The target is a WYL domain-containing protein from Alphaproteobacteria, possibly a single domain of a larger chain. Its binding site lies mostly on strands and adjoining loops, with a hydrophobic patch beside a cluster of arginines.

Target sequence: MGAMEPALLPAFETAFLQQLHLRFQYCDAKGGVTSRIVEPQAMLILPPLWYLVAWDPARKDFRHFRMDRIKKPDYIQNTTFRRRHVPFEDNVRPVRDLPR

The binder is a nanobody, numbered sequentially along its chain rather than by an antibody convention.

Starting sequence: QVQLVESGGGLVQPGGRLRLSCAASGFTSDDITMQWYRQSPGTERELVAAIDMDEGGADYGDSVKGRFTISRDNAKTTVYLEMNSLKPEDTATYYCSAIHNFKLYWGRGTQVTVSS

Folding the sequences together gives this model.
């Protein structure tokens, strides 16, 4: 597990609140790097792991991404999306309700 | 309906080994992260290991890195935790957890006790 890039939370916040696409490089556990453009929707926090929950337009589905594997996050000023209903808010156990 | 069933816990001597299994059912895709957490009485829950079922990326808590290995069997939707060089401080209830479709699931836990 690595440290989250300091720019990630501000970029996520801006893209989420302004409904902009978030762009980043995603580093898998084997050192592979891919470019991703997603519609940020929420965060899922299960300490010490933090996940970005986003709509992936290429897959036409929601994905969760490890926030410590995100590099070079940035938002795209010229694109917007409509908010999507993320079902986790209705059916996901919050981190504070996890077994102690 | 989703279920997570842990097995393989038990009593073992220091330096010993155990293999935990977590069988998951009710998932509709491989877009799942599965993980092991552990908790001892009077402590907060601690991450042991996590694995992405679709990409296979694994991570470990610092206290177990190099001693424990998480692996997957996608045909059975099962993850394994190979625990080597066990120490008394590894004594805990081990919980399987999964993230799928933005839902977080927990198993009932399996006890691991490392004692002479």
């Amino acid at each position: 597990m690595g440290a989250m890039e300091p720019a990630l939370l501000p970029a996520f916040e801006t893209a989420f609140l302004q409904q902009l696409h978030l762009r980043f490089q995603y580093c898998d556990a084997k050192g592979g790097v891919t470019s991703r453009i997603v519609e940020p929707q929420a965060m899922l926090i299960l300490p010490p792991l933090w996940y970005l929950v986003a709509w992936d337009p290429a897959r036409k589905d929601f994905r969760h991404f490890r926030m410590d594997r995100i590099k070079k996050p940035d938002y795209i000023q010229n694109t917007t999306f409509r908010r999507r209903h993320v079902p986790f808010e209705d059916n996901v156990r919050p981190v504070r309700d996890l077994p102690r | 309906q989703v279920q997570l069933v842990e097995s393989g816990g038990g009593l073992v001597q220091p330096g010993g080994r155990l293999r935990l299994s977590c069988a998951a059912s009710g998932f509709t895709s491989d877009d799942i992260t599965m993980q092991w957490y552990r908790q001892s009485p009077g402590t907060e829950r601690e991450l042991v290991a996590a694995i992405d079922m679709d990409e296979g990326g694994a991570d470990y808590g610092d206290s177990v890195k190099g001693r424990f290995t998480i692996s997957r069997d996608n045909a059975k939707t099962t993850v394994y935790l190979e625990m080597n060089s066990l120490k008394p401080e590894d004594t805990a209830t081990y919980y399987c957890s999964a993230i799928h479709n933005f839902k977080l699931y927990w198993g009932r836990g399996t006890q691991v006790t490392v004692s002479s």

All structures and binding effects described here come from computation, not from laboratory measurement.

In the starting design, binder Asp31 and Asp54 form salt bridges with target Arg63, Asp52 with Arg69, Glu55 with Arg36, and Asp59 with Arg66 and Arg69. On the hydrophobic side, binder Tyr37, Leu104 and Trp106 gather around target Leu46, with the CDR3 residues Ile99 and Phe102 covering nearby surface. Each mutant is made from, and compared with, the best design so far, called the incumbent.

## Mutant 1: position 104

L104M is predicted to weaken binding. In the incumbent, Leu104 of CDR3 rests against target Leu46; with methionine, the model cannot place the nanobody reliably. Both side chains are hydrophobic, so the more flexible methionine may simply hold this contact less firmly.

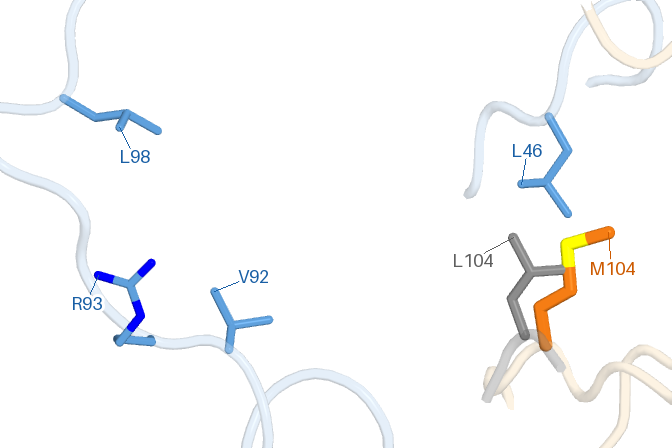
L104M near target Leu46, Val92 and Arg93, with the old side chain gray, the new one orange and target residues blue. These views use one predicted model apiece and draw its polar contacts as dashes; some don't hold up in repeat predictions, and the text doesn't count them.

## Mutant 2: CDR2 and CDR3

With A50S+D52F+G57T+S97I, predicted affinity falls sharply. Binder Ala50, Gly57 and Ser97 only graze the target, whereas Asp52 pairs with target Arg69, a salt bridge phenylalanine cannot make. That loss is a plausible cause, but the mutations arrive together and yield no dependable structure to inspect.

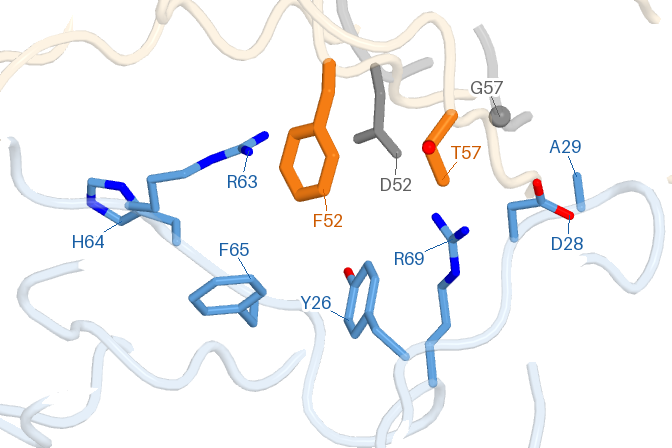
D52F and G57T near target Asp28, Ala29, His64 and Arg69.

## Mutant 3: position 31

D31Q leaves predicted binding about the same. Asp31 in CDR1 has a salt bridge to target Arg63, while the neutral glutamine only brushes Arg63 and His64. Binder Asp54 also loses its bridge to Arg63, and Glu55 gains contact with target Asp28. Pairing with Arg63 appears dispensable in this design.

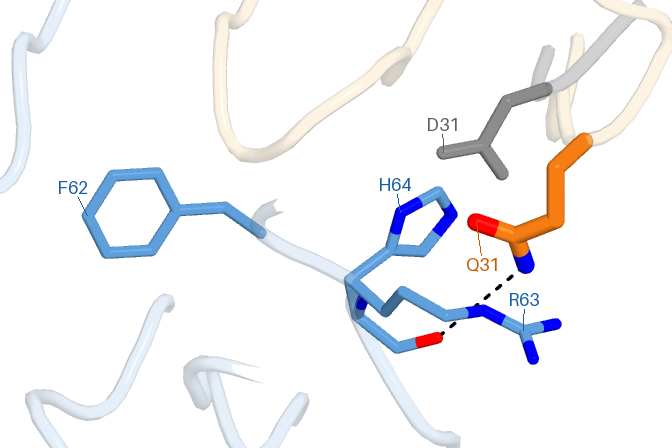
D31Q beside target Phe62, Arg63 and His64.

## Mutant 4: all three CDRs

D31G+I32L+D52E+I99V is less likely to bind, by the model. It removes the binder's Asp31 side chain, reshapes the lightly engaged Ile32, lengthens the acid facing target Arg69, and trims Ile99, which lies against target Leu44, Tyr51 and His64. The resulting pose is uncertain, and no one mutation can be blamed.

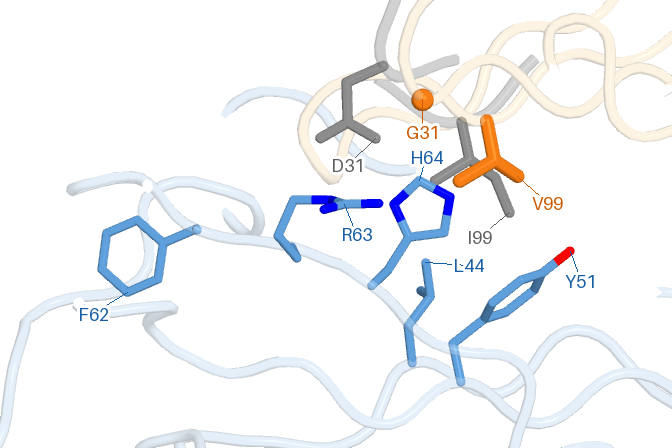
I99V and D31G near target Leu44, Tyr51, Arg63 and His64.

## Mutant 5: positions 31, 33, 55 and 99

Predicted affinity falls for D31I+T33E+E55D+I99L. Binder Asp31 loses the charge that pairs with target Arg63, and Thr33, hydrogen-bonded to target His64, becomes an acid. The acid reaching target Arg36 shortens, and the branching of binder residue 99 changes. With no trustworthy complex, these effects cannot be separated.

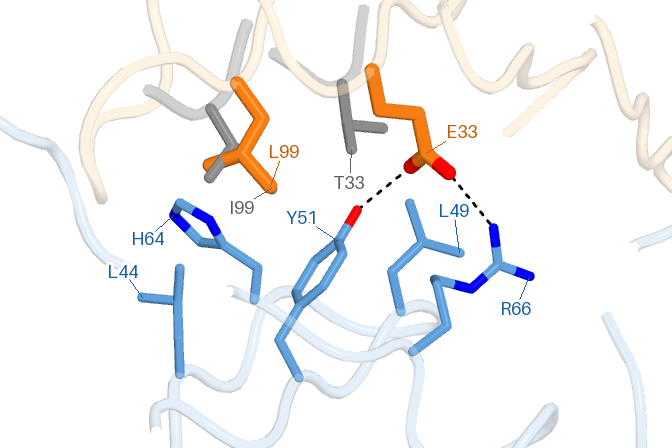
I99L and T33E near target Leu44, Tyr51, His64 and Arg66.

## Mutant 6: position 52 and CDR3

D52V+N101G+F102L+L104K is predicted to weaken binding greatly. Binder Asn101 hardly meets the target, but Asp52 pairs with target Arg69, Phe102 covers Val53, Phe62, Val86 and Pro87, and Leu104 touches Leu46. No reliable pose emerges. Losing an acid and a ring while putting a charge on hydrophobic surface could each contribute.

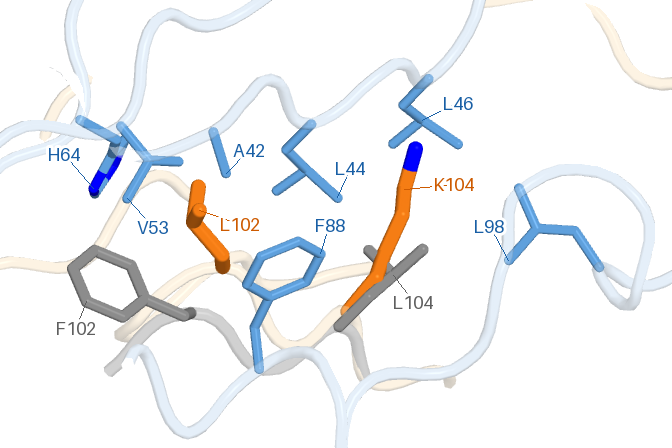
F102L and L104K, laid onto the earlier design's pose, near target Leu44, Leu46, Val53 and Phe88.

## Mutant 7: position 58

The model rates A58L less likely to bind. Ala58 in CDR2 makes only glancing contact with target Ala29 and Arg69, and the mutant has no well-defined placement. Leucine might crowd the loop, but such light contacts do not explain the result.

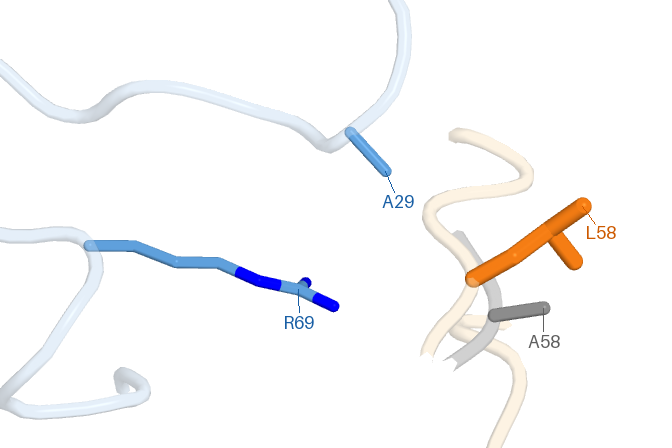
A58L beside target Ala29 and Arg69.

## Mutant 8: position 99

I99W lowers predicted affinity. Binder Ile99 fits against target Leu44, Tyr51 and His64, and the model finds no convincing arrangement with tryptophan. A large, rigid ring system is probably a poor match for the space that a compact isoleucine fills.

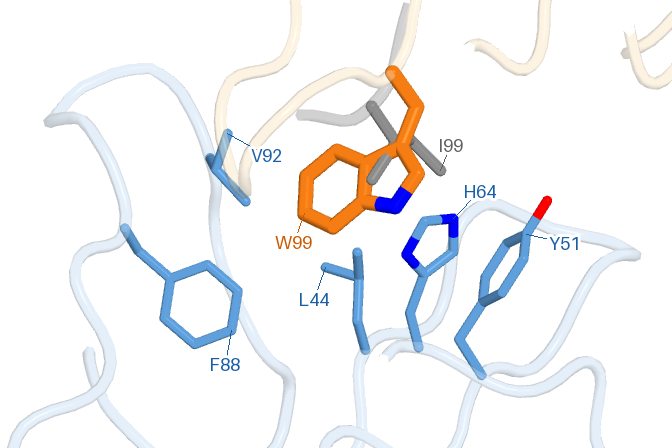
I99W among target Leu44, Tyr51, His64 and Phe88.

## Mutant 9: position 33

T33M makes no appreciable difference to predicted binding. Thr33 in CDR1 hydrogen-bonds to target His64, whereas methionine lies against both His64 and Tyr51. Binder Asp31 picks up a hydrogen bond to His64, and Asp52 loses its salt bridge to Arg69. The gains and losses seem to cancel.

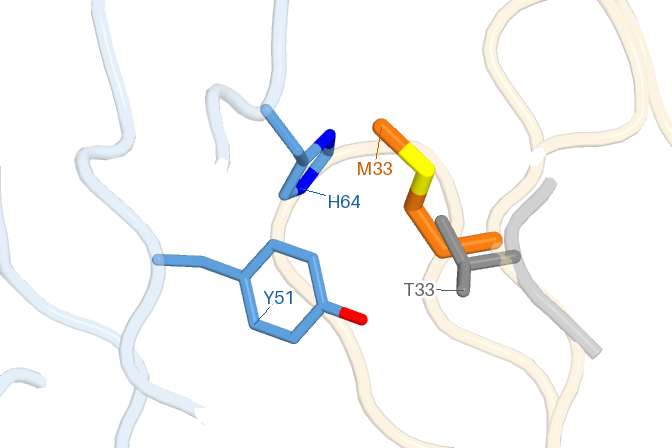
T33M beside target Tyr51 and His64.

## Mutant 10: position 102

F102W is predicted to strengthen binding and becomes the incumbent. Tryptophan keeps the phenylalanine's contacts with target Val53, Phe62, Val86 and Pro87 and extends to Glu89. Its CDR3 neighbors also engage: the Asn101 backbone hydrogen-bonds to target His64, Lys103 pairs with Glu89, and Leu104 touches Asn91. The broader ring probably fills this hydrophobic patch better and helps seat the loop.

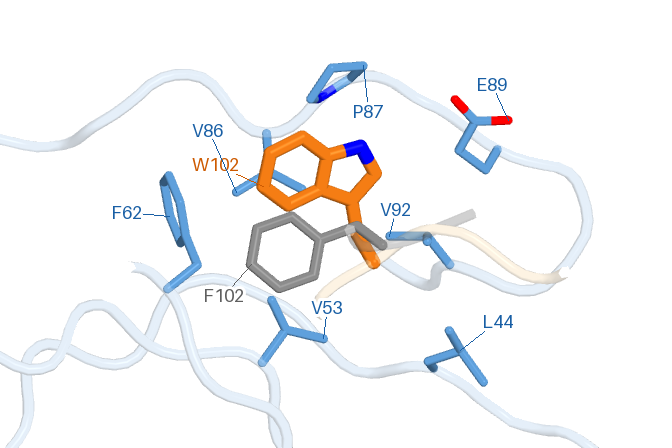
F102W among target Val53, Phe62, Val86, Pro87 and Glu89.

## Mutant 11: positions 32, 33, 57 and 104

Predicted affinity rises with I32V+T33E+G57F+L104F, and all four mutations carry forward. Binder Val32, like isoleucine, only skims target His64. Glu33 trades threonine's bond to His64 for a hydrogen bond to target Tyr51 and a salt bridge with Arg66. Phe57 lies across target Asp28, Ala29 and Arg69, where glycine offered almost nothing. Phe104 spreads over target Leu44, Ile45, Leu46 and Tyr51, where leucine met Leu46 and Asn91.

Elsewhere, binder Asp31 gains hydrogen bonds to target His64 and Gln35 meets Leu49, while Ile99 loses Leu44 and Asn101 loses Phe62. Added aromatic surface and a new charge pair plausibly help, but the credit belongs to the set. T33E also appears in mutant 5, so it is no guarantee of improvement.

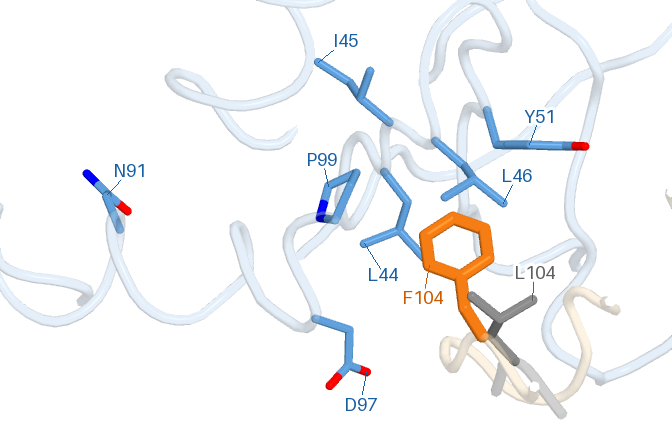
L104F near target Leu44, Ile45, Leu46 and Tyr51.

## Mutant 12: positions 33, 57, 99 and 102

E33T+F57Y+I99S+W102F is much less likely to bind, by the model. It gives up the acid that links to target Tyr51 and Arg66, adds a hydroxyl to the ring over Arg69, puts a small polar residue against Tyr51 and His64, and shrinks the ring on Val53 and Phe62. The pose is unresolved. Only the change at binder position 102 has been tested alone, in reverse, and that comparison favors tryptophan.

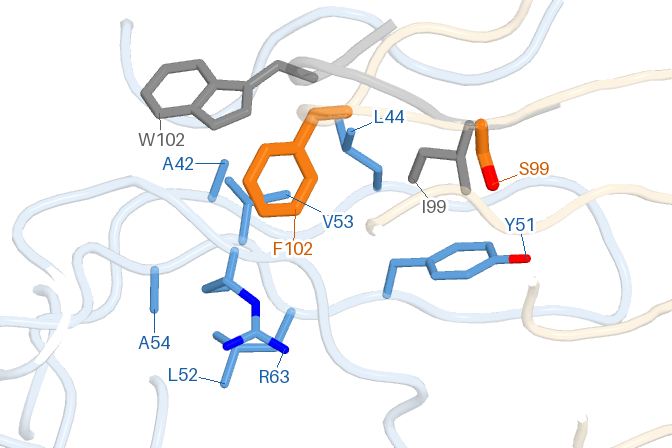
W102F and I99S, laid onto the earlier design's pose, near target Leu44, Tyr51, Val53 and Arg63.

## Mutant 13: position 52

For D52L, predicted affinity drops steeply. Asp52 in CDR2 has only slight contact with target Arg69 in the incumbent, and leucine actually sits against it more closely. However, binder Asp31 loses its hydrogen bonds to target His64, and Phe57 loses contact with Asp28. A small acid may suit both the nearby positive charge and the local geometry, consistent with the poorer showing of the mutants carrying phenylalanine, valine or glutamate here.

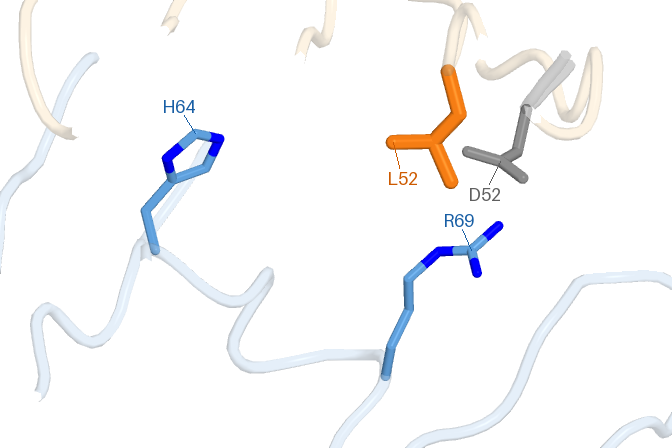
D52L beside target His64 and Arg69.

## Mutant 14: position 104

F104D is predicted to weaken binding. Of the target residues under the binder's Phe104 (Leu44, Ile45, Leu46 and Tyr51), aspartate keeps only Leu46, and the nanobody shifts. Framework Tyr37 loses its hold on target Leu46 and the Pro47 backbone, touching Pro48 instead. New salt bridges, from binder Glu33 to target Arg69 and Asp54 to Arg59, apparently cannot make up for a short, charged side chain on hydrophobic surface.

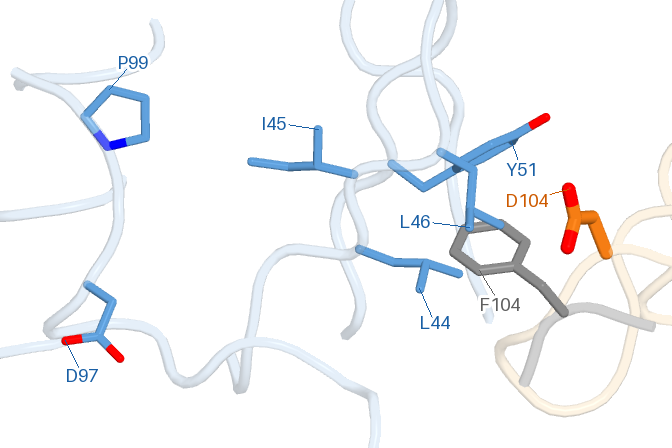
F104D near target Leu44, Ile45, Leu46 and Tyr51.

## Mutant 15: position 59

D59F makes binding far less likely in the model. Asp59 in CDR2 touches target Met1, hydrogen-bonds to its backbone and pairs with Arg66, although it sits close to the like-charged Asp68. With phenylalanine, the placement is too uncertain to read. Losing those polar links, or adding bulk, presumably outweighs any relief from repulsion.

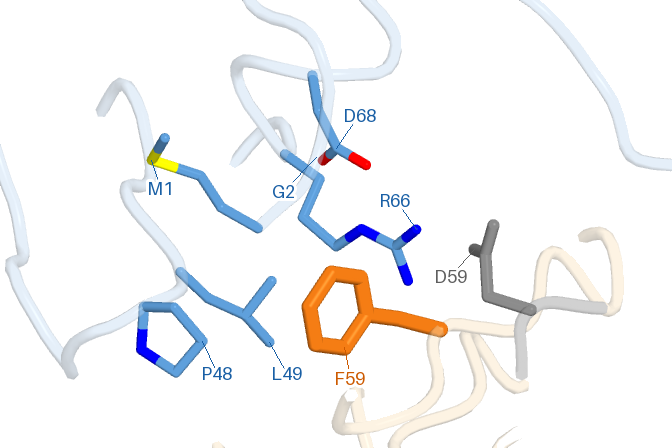
D59F near target Met1, Arg66 and Asp68.

## Mutant 16: position 99

I99N causes a large fall in predicted affinity. Binder Ile99 contacts target Tyr51 and His64, but asparagine retains only Tyr51, and binder Asp31 loses a hydrogen bond to His64. Together with the tryptophan result, this suggests the position needs both nonpolar character and a particular shape.

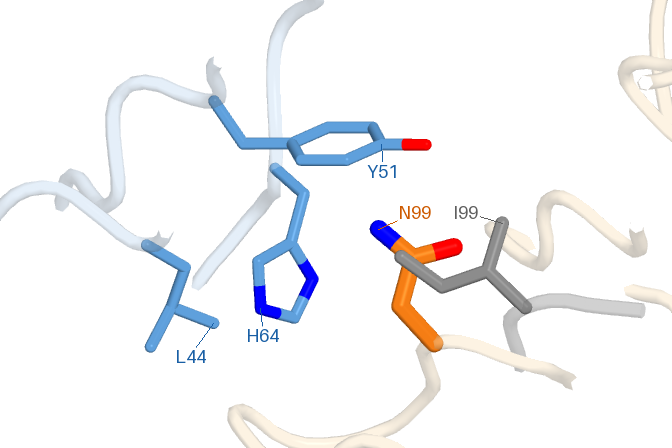
I99N beside target Leu44, Tyr51 and His64.

## Mutant 17: position 55

With E55D, predicted affinity rises, and the mutant becomes the incumbent. By now Glu55 in CDR2 pairs with target Arg69 but also presses against the acidic Asp28. Aspartate keeps the salt bridge and drops that contact, so the shorter side chain probably eases repulsion. The same mutation is part of mutant 5, but there it comes with other changes and in a different background.

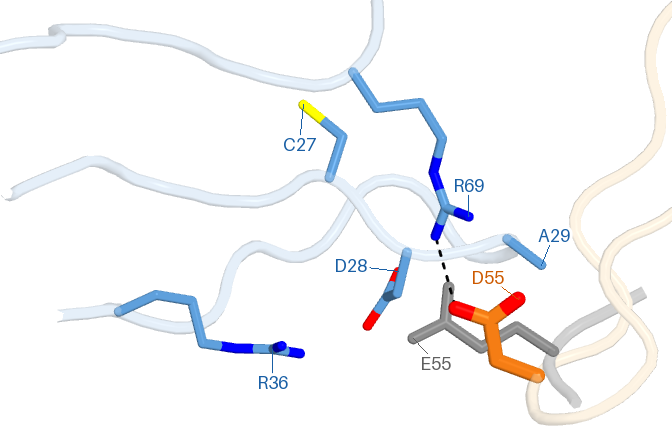
E55D near target Asp28, Arg36 and Arg69.

## What the target wants from a binder

The best design carries I32V+T33E+E55D+G57F+F102W+L104F. It has a confidently modelled interface and is predicted to bind far better than the starting nanobody.

Final sequence: QVQLVESGGGLVQPGGRLRLSCAASGFTSDDVEMQWYRQSPGTERELVAAIDMDDGFADYGDSVKGRFTISRDNAKTTVYLEMNSLKPEDTATYYCSAIHNWKFYWGRGTQVTVSS

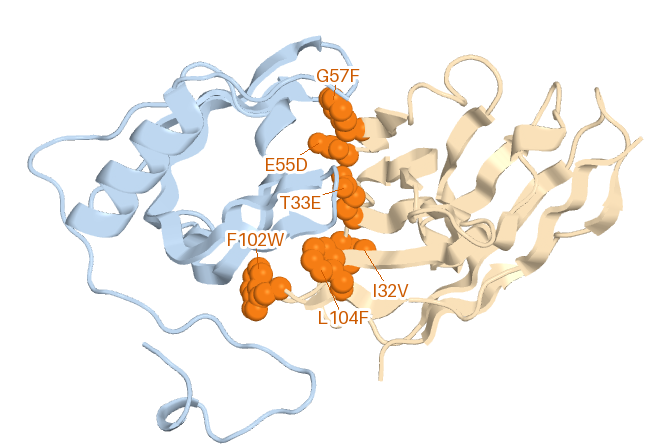
The whole final complex, with the target pale blue, the binder pale orange and side chains that differ from the start as orange spheres.

On the hydrophobic side, the predictions favor large aromatics in CDR3: Trp102 over target Val53, Phe62 and Val86 through Phe88, and Phe104 over target Leu44 through Leu46 and Tyr51. Position 99 favors the compact, nonpolar isoleucine against target Tyr51 and His64. The binder's framework completes this surface, with Tyr37 and Trp106 at target Leu46, and Leu47 at Pro48 and Leu49.

Around the arginines, the predictions favor well-placed acids: binder Asp52 and Asp55 for target Arg69, and Glu33 and Asp59 for Arg66. Binder Phe57 adds a ring over Arg69 and its neighbors, though it and Glu33 are supported only as part of a group. Binder Asp31 engages target Arg63 and His64, but glutamine is tolerated there in the starting design.

The predictions disfavor hydrophobic replacements for binder Asp52 or Asp59, leucine at 58, a bulky or polar residue at 99, methionine or aspartate at 104, and an acid at 55 long enough to crowd target Asp28.